# What makes a minibinder better against ribosome recycling factor?

The target is ribosome recycling factor from Candidatus Kaiserbacteria, a protein that helps split ribosomes apart after translation ends. The sequence may be one domain of it.

Target sequence: MSDYDFKQFDGRLTAAREWLSREYSGIRTGRAATAVLDSVSVSAYGSVMSLKQVANIGVEDARTLRVQPFDSSLLKDVERGVSASNLGLGISSDGVVVRVTFPELTSERRAEFIKIAKGKLEEARATMRVARDEARKDIQEKERASELTEDDKFQLLEEVQKKADAMNEECGKMFEKKEKEMSA

The binder is a 69-residue minibinder with three helices.

Starting binder sequence: SDERKEEIAEFAAMFFMFADFDPDLDVDEQLDLFRRLIADPDDEEAFNALEDLLEDELARLADSDDDDQ

The site combines target helices and loops. L87, F102, P103 and F113 offer greasy surface, while R28, R31, R109, K120 and K178 add positive charge. Binder helix 1 does most of the work: I8 meets L87, F16 reaches A33 and F102, and F21 covers F113 and I116. Helix 2 touches V36 and L87, and helix 3 brings E55 to R109 in a salt bridge.

Every structure and every binding outcome below is a computer prediction; nothing here has been measured. Each variant is compared with the current lead, which at first is the starting design.

## 1. I8K

The substitution I8K, on helix 1, gives a poorer predicted binder. In the current lead, I8 rests against the target's L87. With K8 the model doesn't settle on a reliable placement, so its new contacts can't be read. A likely reason is that a charged lysine is a poor replacement for a greasy side chain facing leucine. The starting design stays in the lead.

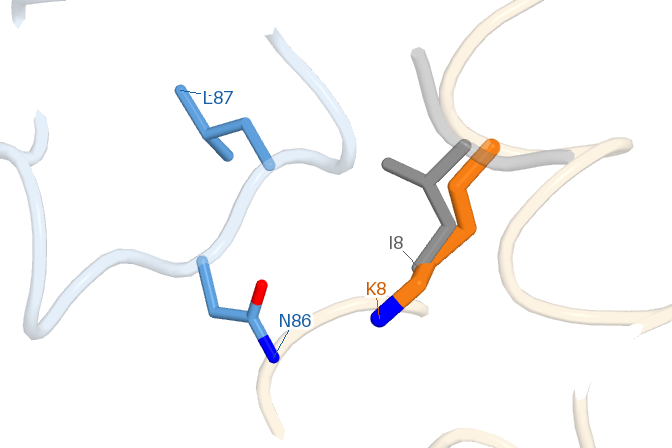
Close-up of I8K, with the old side chain gray, the new one orange, and target residues N86 and L87 blue. Each close-up shows one of several predicted models, with close polar atoms joined by dashes; the description keeps to bonds found in a majority of the models.

## 2. F16V

F16V, in the middle of helix 1, is computed to be favorable. F16 touches the target's A33, V59, A62, L65 and F102; V16 keeps only A33 and F102. Nearby, M17 gains L105 and I38 gains S39 and S85. The smaller side chain may let the surrounding residues fit better, though that is an inference. F16V is carried forward.

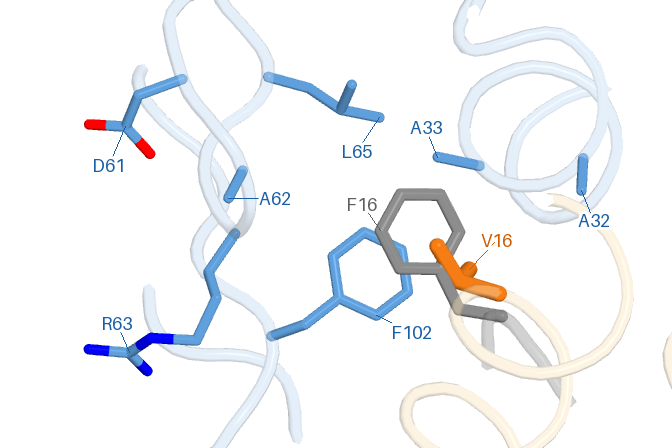
Close-up of F16V, with target residues A32, A33, D61, A62, R63, L65 and F102.

## 3. I8N/A13M/I38L

This variant combines I8N and A13M on helix 1 with I38L on helix 2, and it is a much poorer predicted binder. N8 no longer holds L87. M13 reaches the target's A62, R63, F102 and L105, where A13 met only P103. L38 keeps L87 but loses S39, S85 and the backbone hydrogen bond to N86. The whole pose shifts, and a polar asparagine in place of I8 may contribute, but the three effects can't be separated. The current lead stays.

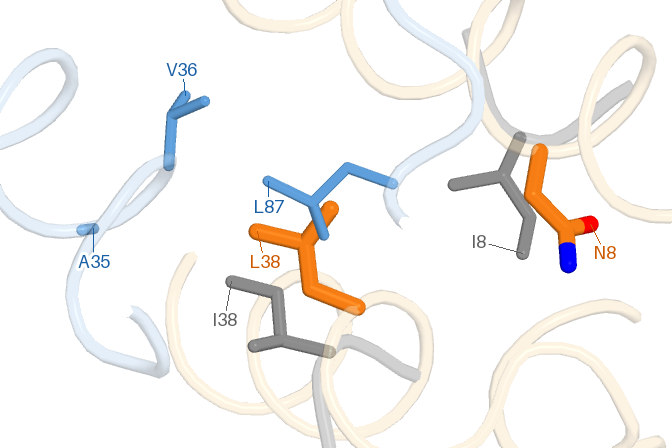
Close-up of I38L and I8N, with the old binder laid onto the new pose and target residues A35, V36 and L87.

## 4. V27E

At the start of helix 2, V27E makes a better predicted binder. V27 has no lasting contact with the target, and E27 only grazes A32, so the contacts explain little. One plausible factor is charge: the target's basic R31 lies nearby, and glutamate is acidic. The substitution joins the current lead.

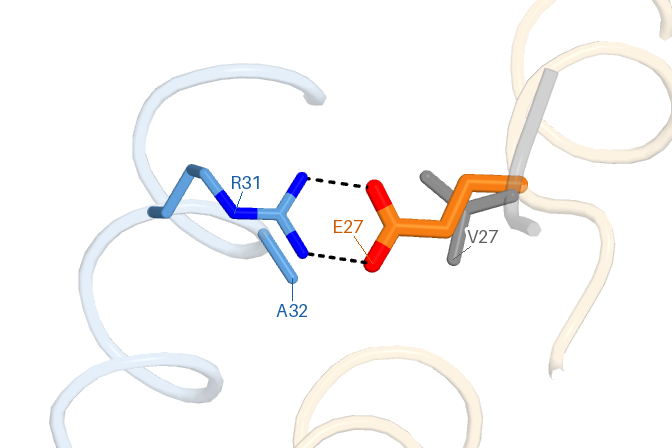
Close-up of V27E, with target residues R31 and A32.

## 5. D68N

D68N, near the end of the binder, leaves predicted binding about the same. Neither the old aspartate nor the new asparagine has a lasting contact with the target, which fits a neutral result. The current lead is unchanged.

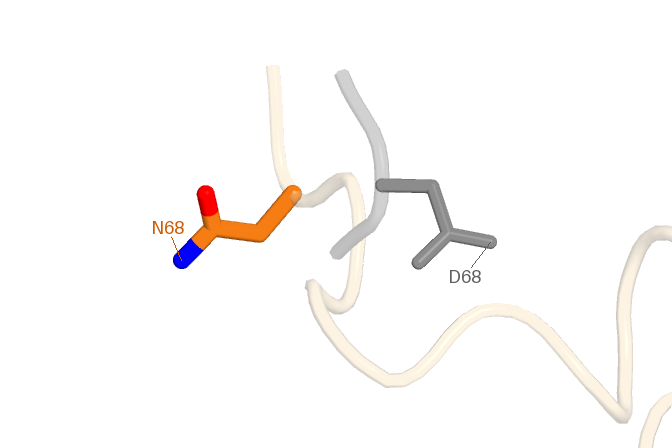
Close-up of D68N, with the old binder laid onto the new pose and no target residue close enough to be drawn.

## 6. M14F/E55D/D65A

M14F on helix 1 comes together with E55D and D65A on helix 3, and the combination is computed to be strongly unfavorable. F14 keeps M14's contact with R109 and adds F113. D55 preserves the salt bridge to R109, and A65 still touches G119 while removing a negative charge close to the target's E123. Elsewhere, D20 loses its salt bridge with K178. The local contacts look sound, so they don't explain the size of the drop, and no single substitution can be blamed. None is kept.

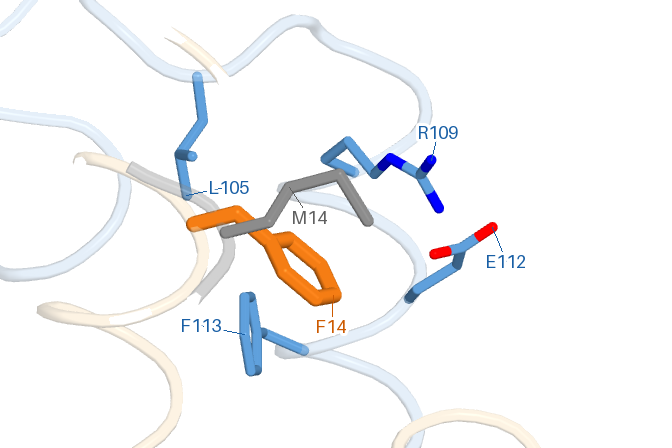
Close-up of M14F in the triple variant, with target residues L105, R109, E112 and F113.

## 7. M14F

Here M14F is tested alone, and it is a much poorer predicted binder. M14 sits against R109 in the current lead, but F14 has no reliably predicted placement. The rigid aromatic ring may suit this spot less well than flexible methionine. M14 remains.

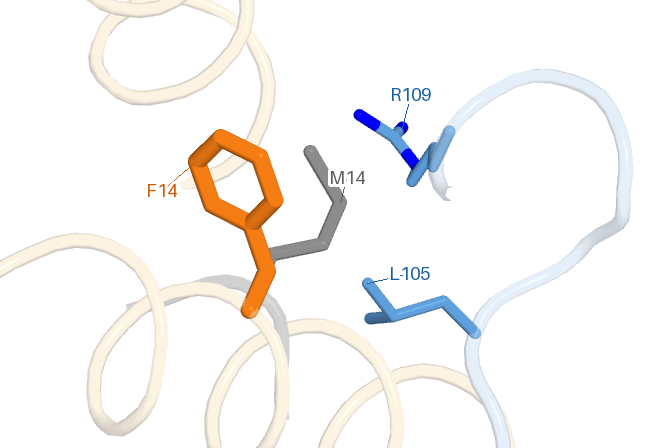
Close-up of M14F on its own, with target residues L105 and R109.

## 8. S64R

S64R, late in helix 3, makes no real difference to predicted binding. S64 has no lasting target contact, while R64 comes close to K120, another positive charge. That should be mildly repulsive, yet no clear penalty appears. The current lead keeps S64.

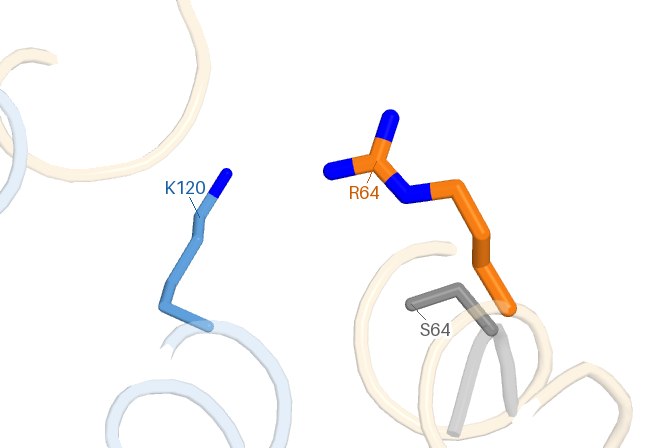
Close-up of S64R, with target residue K120.

## 9. A13M/M14F/I38V

A13M and M14F on helix 1 join I38V on helix 2 in a much poorer predicted binder. M13 swaps P103 for R63, F102 and L105, and F14 touches both R109 and F113. V38 keeps its backbone hydrogen bond to N86 but loses its side-chain contacts with S39, S85 and L87. V16 also comes away from A33. Larger side chains may be crowding helix 1, but the combination doesn't show which substitution matters most. The current lead stands.

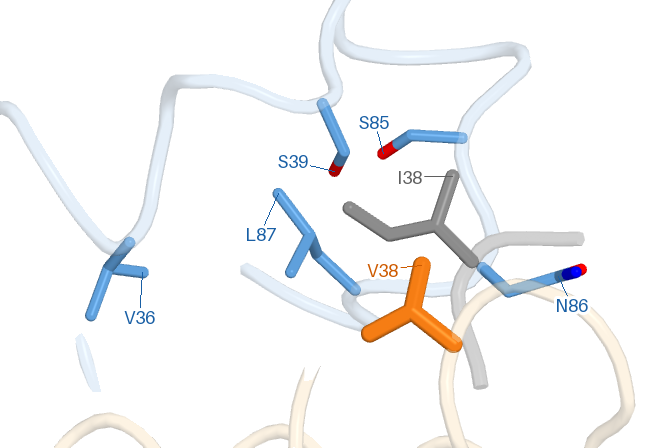
Close-up of I38V in the triple variant, with target residues V36, S39, S85, N86 and L87.

## 10. V16N

V16N revisits the middle of helix 1 and is computed to be unfavorable. V16 touches the target's T29, A32, A33 and F102. N16 keeps only F102, although its side chain gains a hydrogen bond to the backbone of the target's A62. Nearby, A19 and D20 lose backbone hydrogen bonds to R28. The polar amide probably doesn't repay the lost greasy contact. V16 stays.

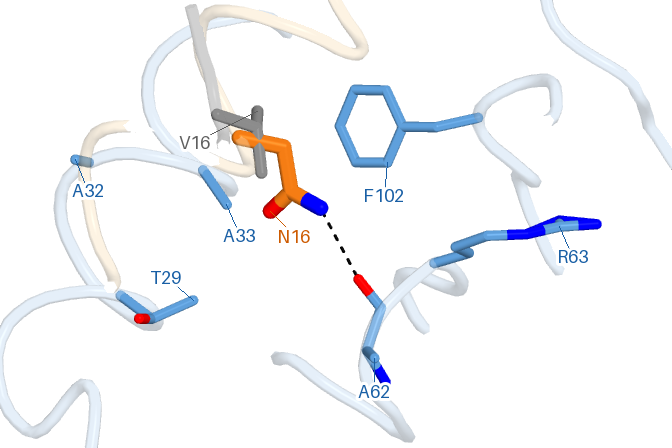
Close-up of V16N, with target residues T29, A32, A33, A62, R63 and F102.

## 11. L58A

On helix 3, L58A comes out level with the current lead. L58 lies against E112 and F113, whereas the much smaller A58 only brushes R109 and E112. Losing that contact might be expected to cost something, and the contacts don't explain why it doesn't. L58 is retained.

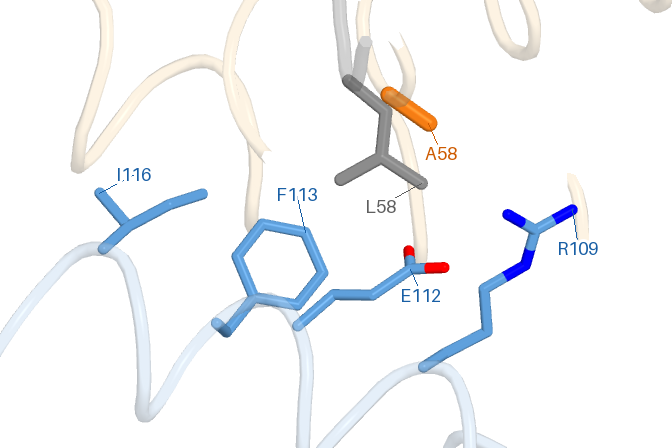
Close-up of L58A, with target residues R109, E112, F113 and I116.

## 12. R35A/A62L/D68N

This variant pairs R35A on helix 2 with A62L and D68N on helix 3, and it is a better predicted binder. A35 gives up R35's hydrogen bond to S39. On helix 3, L62 gains firm contact with E112, K115 and I116, where the binder's A62 hardly met I116. Added greasy contact from L62 is a plausible source of the gain, but R35A is not isolated from it. D68N was neutral when tested alone. All three are carried forward.

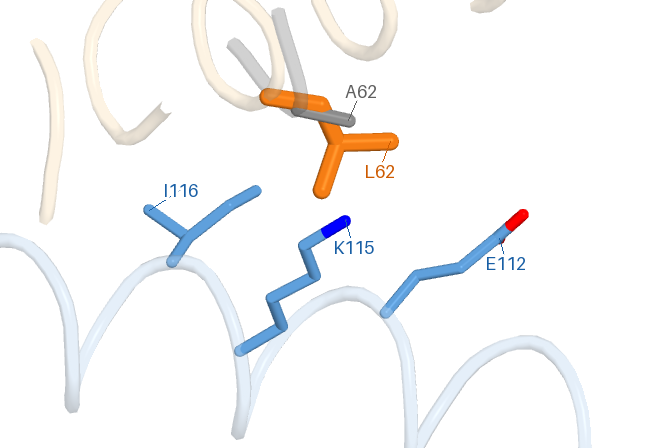
Close-up of A62L, with target residues E112, K115 and I116.

## 13. M14F

M14F returns on the updated lead and is again a poorer predicted binder. F14 touches R109 and also F113, one more target residue than M14 reaches, while F21 lets go of Y24. The extra contact doesn't translate into a predicted gain, and the contact list alone doesn't say why. M14 stays once more.

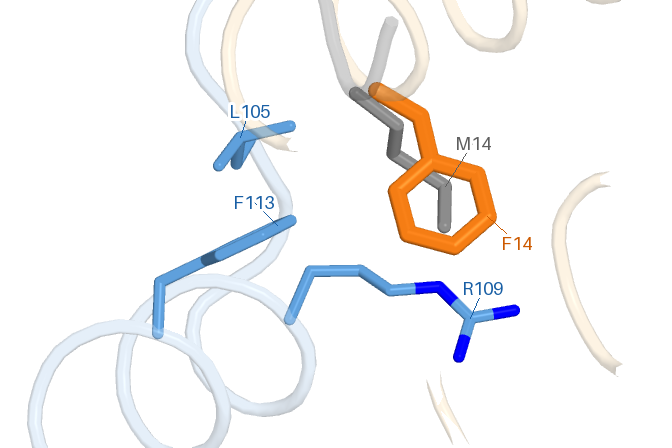
Close-up of M14F on the updated lead, with target residues L105, R109 and F113.

## 14. F18V

F18V, on helix 1, is computed to be favorable. Both F18 and V18 rest against the target's F113, so the smaller side chain keeps the key contact. M14 now reaches F113 too, and E27 forms a salt bridge with R31, while a few contacts around T29, R28 and G26 disappear. Less bulk may ease the fit around F113. F18V becomes part of the current lead.

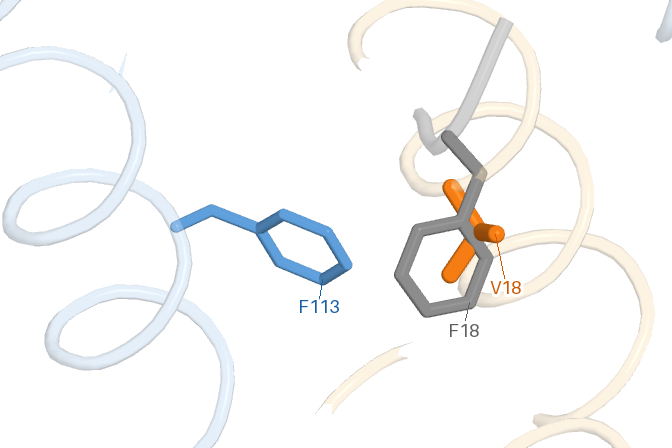
Close-up of F18V, with target residue F113.

## 15. D20E

At the end of helix 1, D20E scores on a par with the current lead. D20 hydrogen-bonds to T29, and its backbone does so to R28. E20 keeps both and adds contact with G26 and a salt bridge with K178, but V16 loses F102. The gain and loss may offset each other. D20 remains.

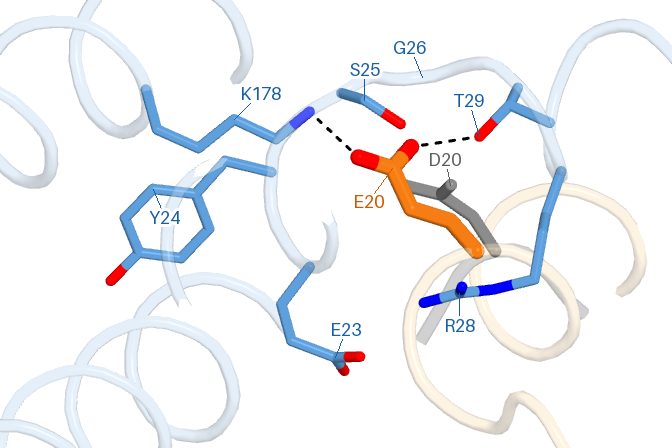
Close-up of D20E, with target residues E23, Y24, S25, G26, R28, T29 and K178.

## 16. I38V

I38V, on helix 2, is tested alone here and leaves predicted binding essentially unchanged. V38 keeps S85, L87 and the backbone hydrogen bond to N86, losing only S39. The two side chains are both greasy and close in size, which fits the result. I38 is kept.

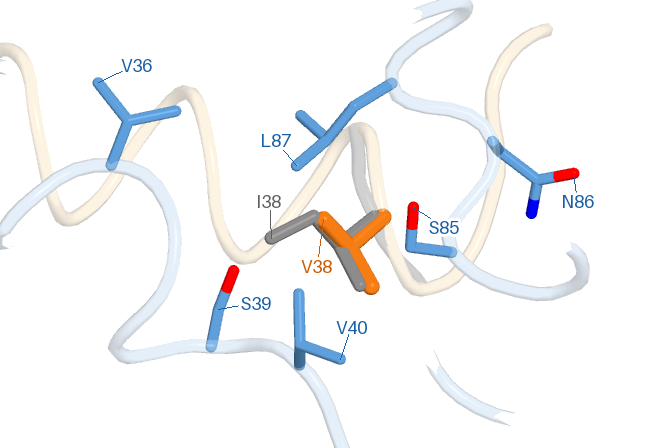
Close-up of I38V, with target residues V36, S39, V40, S85, N86 and L87.

## The final design

The overall best is the F18V variant, which also carries F16V, V27E, R35A, A62L and D68N. It is a much better predicted binder than the starting design, and its interface is modelled with confidence.

Final binder sequence: SDERKEEIAEFAAMFVMVADFDPDLDEDEQLDLFARLIADPDDEEAFNALEDLLEDELARLLDSDDDNQ

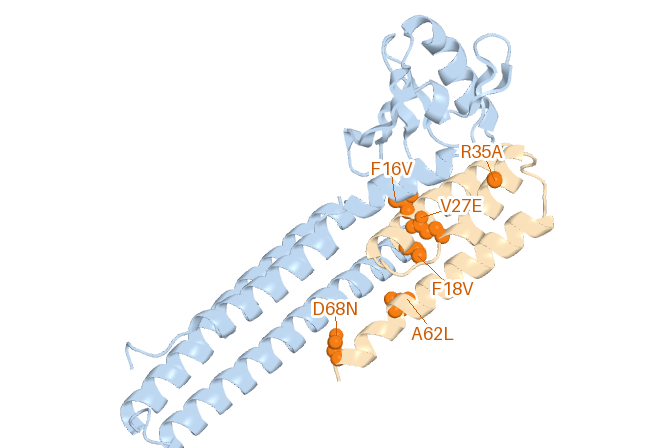
The whole final complex, with the target pale blue, the binder pale orange, and the side chains that differ from the start shown as orange spheres.

## What this target wants from a binder

Helix 1 carries most of the interface. The predictions favor a greasy residue at position 8 against L87: lysine is unfavorable there, and asparagine appears only in a poor combination. Positions 16 and 18 favor valine over phenylalanine, and asparagine at 16 is unfavorable. Keep methionine at 14, since phenylalanine does worse alone on two different leads. Methionine at 13 is doubtful, having been seen only in poor combinations.

At position 20, aspartate and glutamate are equally acceptable beside T29 and R28. On helix 2, glutamate at 27 is favored near R31, and position 38 accepts isoleucine or valine by L87. On helix 3, leucine at 62 is a promising partner for I116, though its benefit isn't separated from R35A. Position 58 tolerates alanine, and positions 64 and 68 seem to matter little.

The broader lesson is to match greasy surface with greasy side chains of modest size, place acids near the target's basic residues, and not assume that more contacts mean better predicted binding.